# Side-chain replacements in a minibinder against ribosomal protein uL23

The target was large ribosomal subunit protein uL23 from Borrelia garinii subsp. bavariensis.

Target sequence: MKAYDIIVSPMLTEKTNTQRESINVYVFKVNKRANKKEVGAAIKELFNVTPVSCNLLNIKSKAKVVVSRRGYPIGKGKTSSWKKAYVYLKKEDKIDIF

Starting binder sequence: DPEVDEDKVDLLKDFLENVLGVEDVDEDLVKELAKVMKNAEDDDEPDTNTLIMISIEAGLSLKEFVEKLLEYFKKRGVKNYEKYKKIFEKLLQ

This is the structural model for those sequences.
């Protein structure tokens, strides 16, 4: 799976300070089939930074009602499940596309 | 899974859903927080990145999240509260 197939889109960025260090957090929508290792490698390839670590969350699909042109319910559709990736970088590293 | 304490999972799910109002709490998120608590019980350093992730999901700063978590633990009379307090407050200092 190519890096641009793994990293779908940016979502947000945050800066967090702890007693020991400042951490830049970048959140991405990623392919549901991607794992932590693939996400880290994709970030390195696309943005030339090496993440300190990554966390992945599965975002479950929700059932939704599909309606006709006249507003009558005609069935249920569901959105695809997807993954949210939390990518942790050192203070000096950044990803400029946010 | 012998590393996952179901009583902690129930406690933390209640906290995330009912105190912080986090929608659609993922079981994986709750289990990660439960592992942080277990590591703190063993005097291991907490996984700061997991705490940061959860604080972002809750819409809180890391400080606000830790403070609310410790307040909840105190209110519920959680065993080992003083150990959690000591370890988590070091992250904020």
């Amino acid at each position: 799976m190519k890096a641009y197939d793994i990293i779908v889109s940016p979502m947000l960025t945050e800066k967090t300070n702890t007693q020991r260090e400042s951490i830049n957090v970048y959140v991405f929508k990623v392919n549901k089939r991607a794992n932590k290792k693939e996400v880290g490698a994709a970030i390195k390839e696309l943005f030339n930074v090496t993440p300190v670590s990554c966390n992945l969350l599965n975002i479950k699909s929700k059932a939704k009602v599909v309606v006709s042109r006249r507003g009558y319910p005609i069935g249920k559709g569901k959105t695809s499940s997807w993954k949210k990736a939390y990518v942790y970088l050192k203070k000096e590293d950044k990803i400029d596309i946010f | 899974d012998p590393e996952v304490d179901e009583d902690k999972v129930d406690l933390l799910k209640d906290f995330l859903e009912n105190v912080l109002g986090v929608e659609d709490v993922d079981e994986d998120l709750v289990k990660e927080l439960a592992k942080v608590m277990k590591n703190a019980e063993d005097d291991d350093e907490p996984d700061t990145n997991t705490l940061i992730m959860i604080s972002i999901e809750a819409g809180l700063s890391l400080k606000e999240f830790v403070e609310k978590l410790l307040e909840y633990f105190k209110k519920r009379g959680v065993k080992n509260y003083e150990k959690y307090k000591k370890i988590f407050e070091k992250l904020l200092q």

All structures and binding effects described here were computed rather than measured.

## Helix 3 and its flanking contacts

The first variant was I56Y/E57L/L62R. Binder I56 had rested against target E14 and Y86, and binder L62 against target T16. Binder E57 had lain across target L57 and Y86, hydrogen-bonding to that tyrosine and forming a salt bridge with target K84. Swapped into the starting design, the replacements greatly impaired predicted binding. No reliable complex emerged, possibly because leucine could not supply the glutamate's polar bonds and the other two side chains were too bulky.

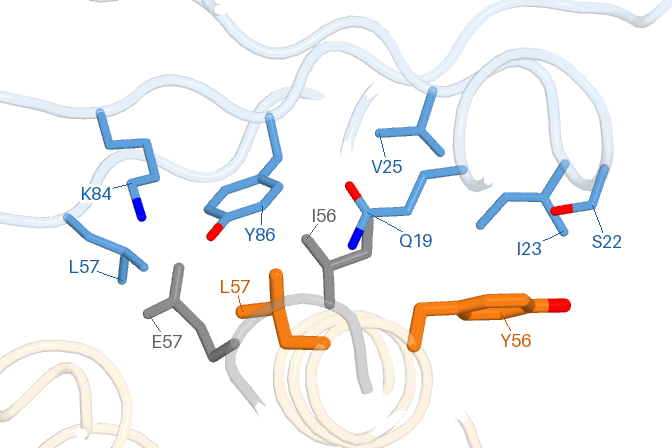
Binder replacements E57L and I56Y with target V25, L57, K84 and Y86, showing old side chains in gray, new ones in orange and target residues in blue. Dashes in these pictures mark polar contacts in a single prediction; the discussion ignores those that don't recur across predictions.

E45K/L62K/L92I altered the binder's salt bridge to target R20, its packing against target T16 and a faint contact with target Q19. The variant looked like a far worse binder in the model than the current lead, still the starting design. Its placement was uncertain, but a lysine facing target R20 could have turned attraction into repulsion.

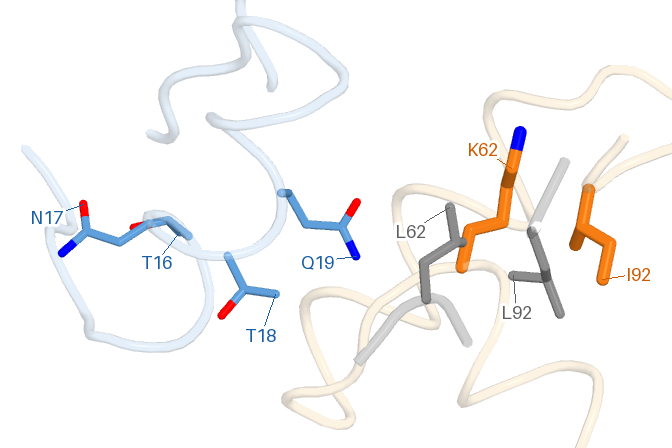
Binder L62K and L92I with target T16, N17, T18 and Q19.

In E45Q/I52L/E57L, the binder gave up the glutamates paired with target R20 and K84, and an isoleucine lying against target T16. It was predicted to rank far below the current lead. No dependable binding mode was found, plausibly because neither neutral replacement could sustain a salt bridge.

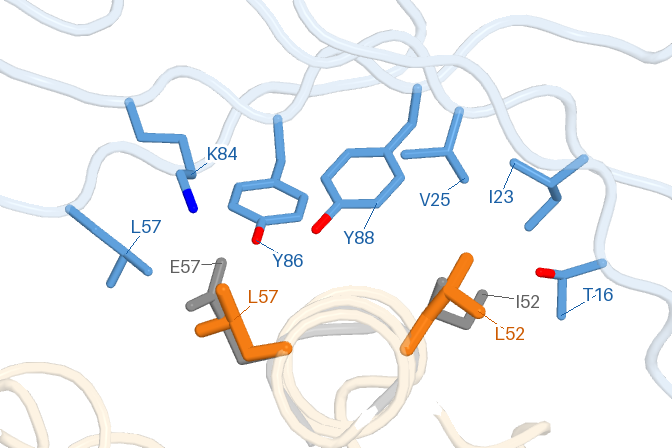
Binder E57L and I52L, overlaid on the earlier pose, with target T16, L57, K84 and Y86.

D24Q/E45W/I52M/E57M changed the same three positions and also binder D24, the charge partner of target K62. Introduced into the current lead, these replacements sharply weakened computed binding. The binder's position was unresolved. Methionine could offer flexible packing, but probably could not compensate for the removal of acidic groups facing basic target residues.

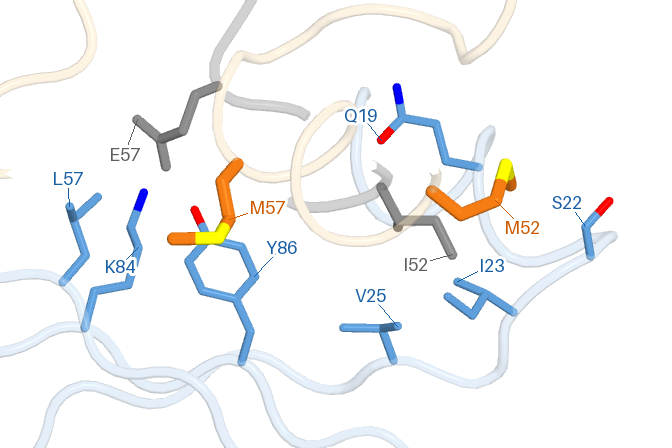
Binder E57M and I52M with target I23, V25, K84 and Y86.

D28I/E45G/I56L/L62I replaced binder residues that had, respectively, grazed target N58, paired with target R20, covered target E14 and Y86, and met target T16. The variant appeared a much poorer predicted binder than the current lead and had no well-defined pose. The missing charge, a looser glycine loop or altered side-chain branching could each have contributed.

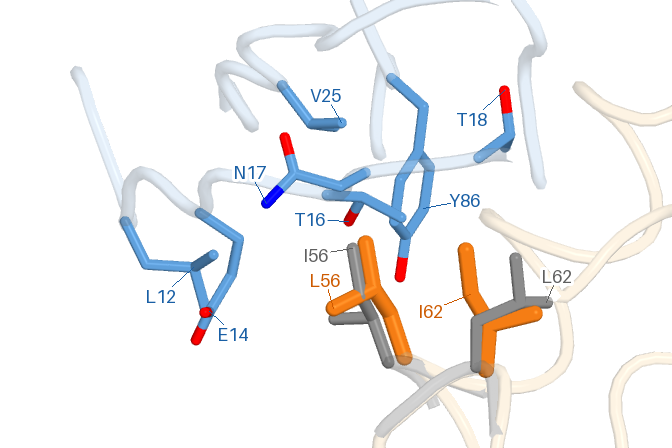
Binder I56L and L62I, overlaid on the earlier pose, with target E14, T16 and Y86.

## Helix 3 opposite target S53 and Y88

In E32M/T48V/N49H, the original binder E32 had no consistent partner and T48 only brushed target T18. Binder N49 had hydrogen-bonded to target S53 and engaged target Y88 through packing and a backbone hydrogen bond. With these replacements, the binder was expected to rank far above the current lead, and the variant took its place.

Binder H49 kept the asparagine's interactions and added packing against target V52. Binder V48 lightly touched target T18, E21 and I23, binder L91 gained packing against target T18, and binder M32 had no steady contact in this model. The histidine ring may have helped by covering more surface while still hydrogen-bonding, although its effect was not isolated.

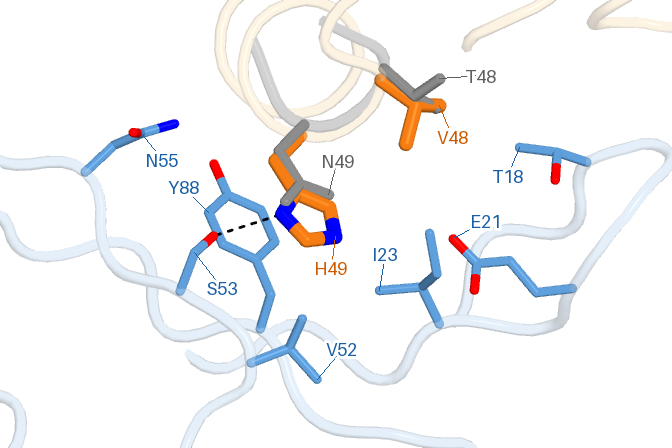
Binder N49H and T48V with target T18, V52, S53 and Y88.

V48H/T50H/M53L/L91Q followed. Binder V48 had made the light contacts just described, T50 had skimmed target N55, and M53 had spanned target N55, L57 and Y86. Binder L91 had met target T18 and shared a main-chain hydrogen bond with target Q19. In the current lead, these changes severely impaired modelled binding. The complex could not be placed reliably. Leucine may have lacked methionine's reach, or the histidines may have crowded the interface.

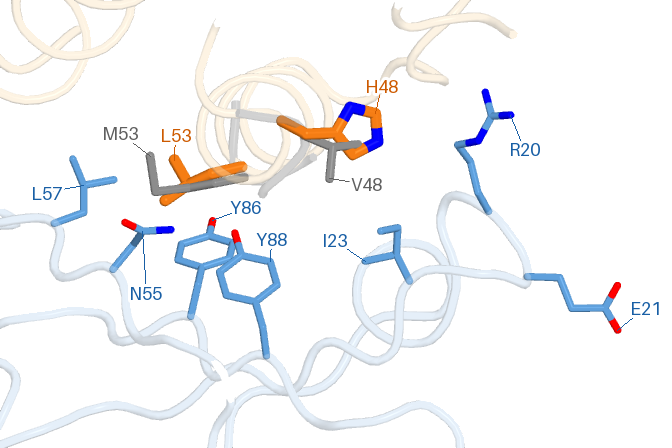
Binder M53L and V48H with target E21, I23, N55, L57 and Y86.

H49N/E57D/L62P reverted the histidine facing target V52, S53 and Y88, shortened the acid bonded to target K84 and Y86, and replaced the leucine on target T16. This looked like a far weaker predicted binder than the current lead, with no trustworthy pose. Aspartate may have been too short despite its charge, and proline could have distorted helix 4.

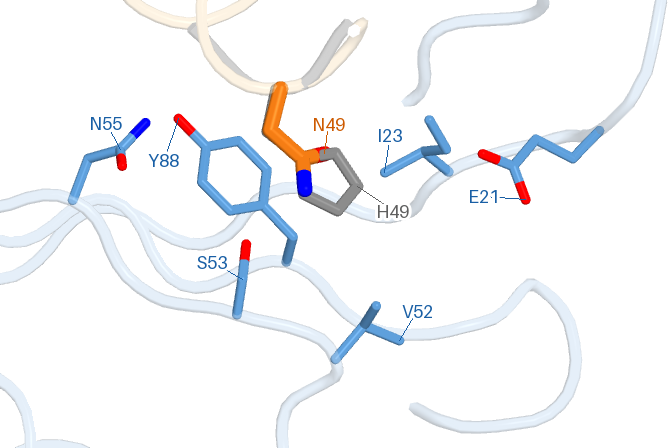
Binder H49N, overlaid on the earlier pose, with target V52, S53 and Y88.

## Helices 2 and 5 and the interface rim

K31R/N39R/K90R involved two helix 2 residues without regular target partners and binder K90, which grazed target Q19. With these arginines, the binder ranked above the current lead in predicted binding, and all three were carried forward. None gained a contact, and binder L91 lost its packing against target T18, so the contacts did not explain the improvement.

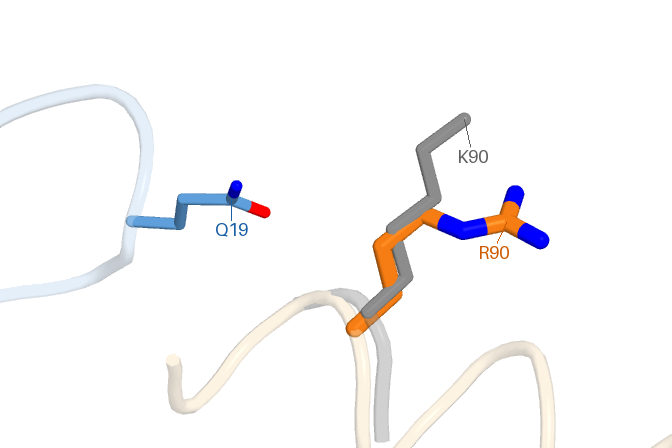
Binder K90R with target Q19.

H49N/I87V/R90E removed the ring lying against target V52 and Y88, trimmed an isoleucine with no steady target contact, and reversed the charge beside target Q19. Swapped into the current lead, it greatly reduced expected binding and left the pose uncertain. This fitted a role for binder H49, although the starting design had docked with asparagine, suggesting that the other replacements also mattered.

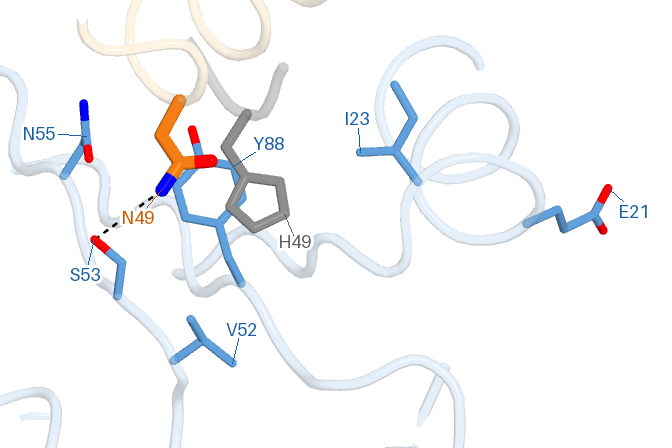
Binder H49N with target V52, S53, N55 and Y88.

L29F/E45P/Q93Y affected packing against target L57, the salt bridge to target R20 and a slight contact with target Q19. The variant was modelled as a much worse binder than the current lead. Binder F29 still met target L57, and binder Y93 made a backbone hydrogen bond to target Q19. However, the salt bridge disappeared, as did packing that binder M32 made against target N55 in the current lead. These losses may have outweighed the added bond.

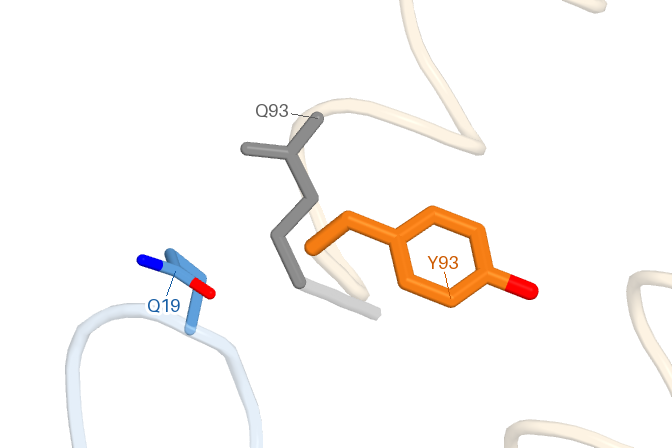
Binder Q93Y with target Q19.

In D26L/L29E/T50K/E57A, binder D26 had brushed target N58 and K60, and T50 had brushed target N55. Binder L29 and E57 had both leaned on target L57, the glutamate also bonding to target K84 and Y86. The variant fell far below the current lead in computed binding. No convincing complex formed, perhaps because alanine removed those bonds while a new charge faced the target's nonpolar L57.

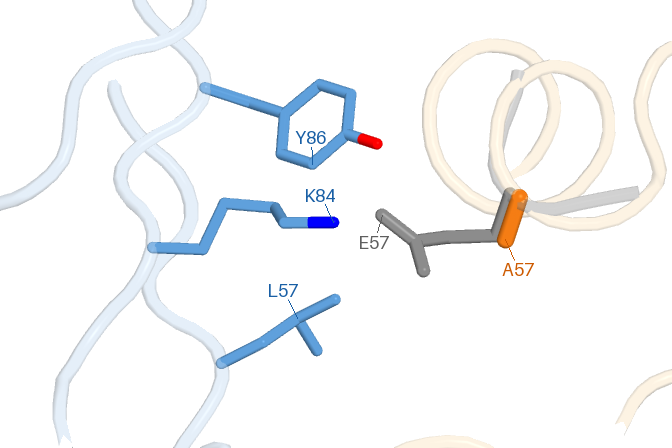
Binder E57A, overlaid on the earlier pose, with target L57, K84 and Y86.

D26A/V48L/R90K/Q93D changed only marginal contacts: binder D26 with target N58 and K60, V48 with target T18, E21 and I23, and the other two with target Q19. Placed in the current lead, it strongly impaired predicted binding. Binder A26 now met target L57, and binder L48 pressed more fully on the valine's partners. Yet binder M32, H49 and M53 lost their packing against target N55, V52 and L57, respectively. Closer contact at the rim may have shifted the binder away from the central strands.

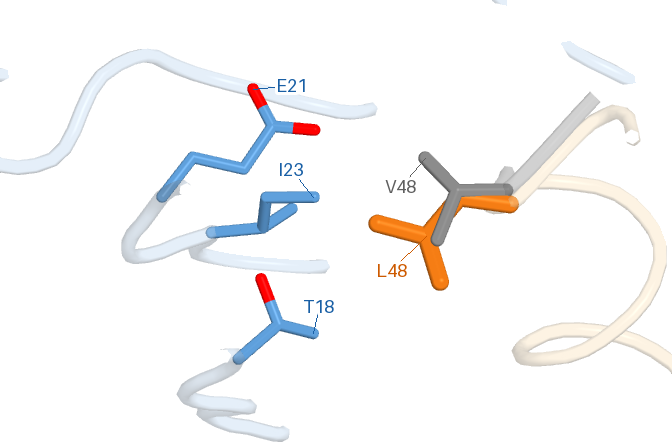
Binder V48L with target T18, E21 and I23.

## Loops and helices around the central patch

E45K/L62I/R90K replaced the binder's partners for target R20, T16 and, more loosely, Q19. The variant looked like a worse predicted binder than the current lead. Binder K45 found no stable partner, and binder I62 met target T18 instead of T16. Binder V48 and I52 gained packing against target T18 and Y88, respectively, while binder I56 lost it against target L12. The new packing apparently did not make up for the losses, including the salt bridge.

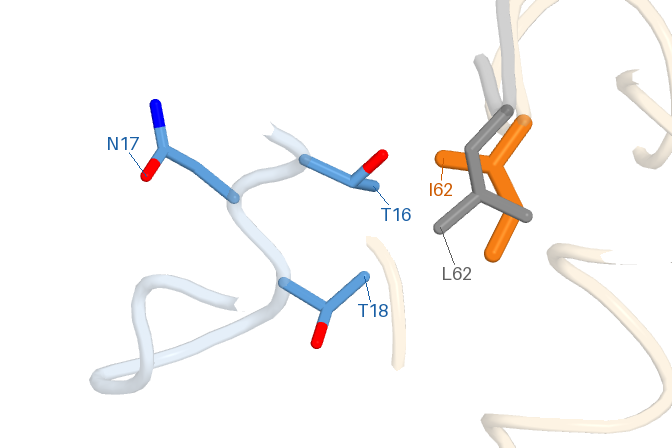
Binder L62I with target T16, N17 and T18.

D24A/E45K/E57V removed an aspartate that only grazed target K62 in the current lead, along with the glutamates paired with target R20 and K84. The binder was expected to rank far below that lead. Its docking was indeterminate, again suggesting that these basic target residues favored acidic partners.

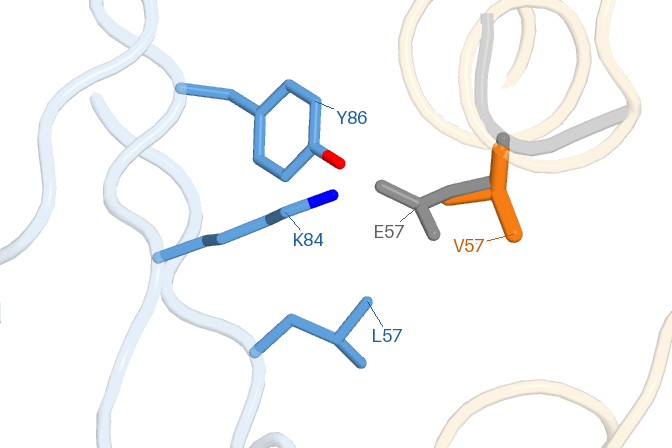
Binder E57V with target L57, K84 and Y86.

H49N/M53K/L60G changed the histidine at target V52, S53 and Y88, the methionine across target N55, L57 and Y86, and a loop leucine without a consistent target partner. Introduced into the current lead, it sharply lowered modelled binding and gave no reliable arrangement. Besides the loss of the histidine ring, placing a lysine's charge against target L57 and Y86 was probably costly.

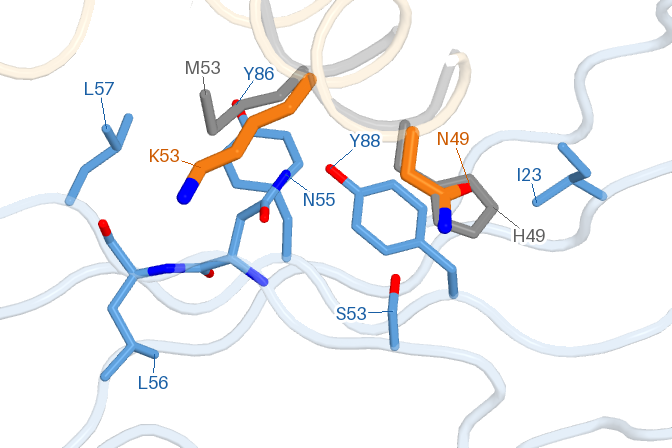
Binder H49N and M53K, overlaid on the earlier pose, with target S53, N55, L57, Y86 and Y88.

Among the binder residues replaced in D1S/M37L/D43G/T50I, T50 had lightly touched target N55, and the rest had no steady contact. The variant looked like a better predicted binder than the current lead and was kept. Binder I50 still only skimmed target N55, the other new residues gained no partners, and binder M32 lost its packing against target N55. The contacts offered no explanation, though an effect on the binder's own fold was possible.

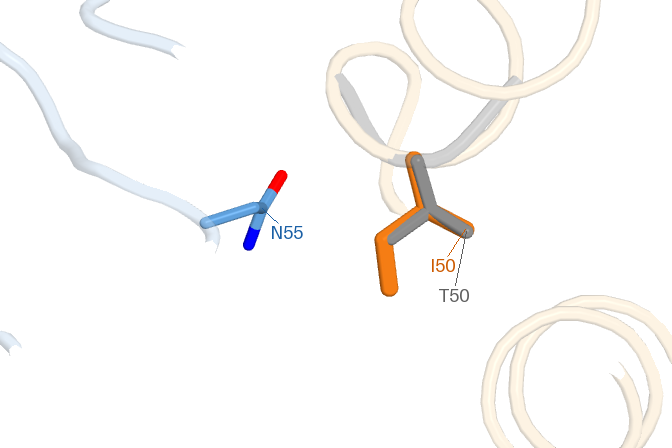
Binder T50I with target N55.

## The interface as a whole

The best design combined E32M/T48V/N49H, K31R/N39R/K90R and D1S/M37L/D43G/T50I. It was predicted to bind far better than the starting design, and its interface was modelled with confidence.

Final binder sequence: SPEVDEDKVDLLKDFLENVLGVEDVDEDLVRMLAKVLKRAEDGDEPDVHILIMISIEAGLSLKEFVEKLLEYFKKRGVKNYEKYKKIFERLLQ

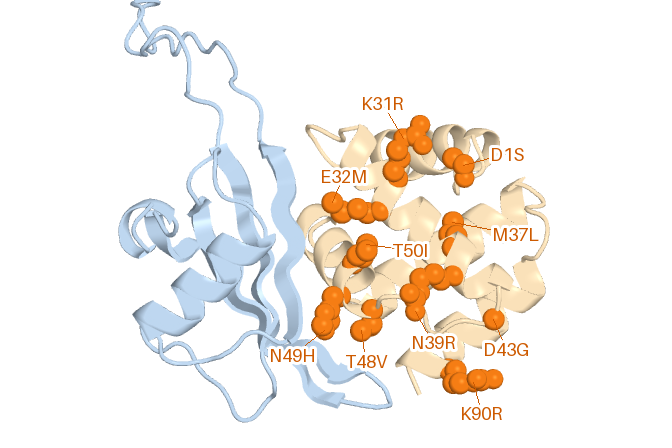
The whole final complex, with the target in pale blue, the binder in pale orange and side chains that differ from the start as orange spheres.

The predictions favored an interface carried by binder helix 3 lying across the target's strands. Binder position 49 suited a histidine that could hydrogen-bond to target S53 while covering target V52 and Y88. Position 57 suited a glutamate long enough to lie along target L57 and bond to target K84 and Y86. Nonpolar residues filled the space between them: binder I52 against target T16, M53 against target N55, L57 and Y86, and I56 against target L12, E14, V25 and Y86.

Around this core, the models favored acids at binder positions 45 and, less consistently in contact, 24, facing target R20 and K62. They also retained binder L62 against target T16, with the main chain of binder L91 and the terminal Q93 engaging target Q19.

Predicted binding fell in variants that removed the salt bridges, shortened binder E57, reverted H49, enlarged V48, or changed the shape or charge of the nonpolar contact residues. Because replacements always came in groups, these preferences remained inferences. Every favored variant preserved the core salt bridges and hydrogen bonds and, apart from N49H, changed only residues with little or no target contact.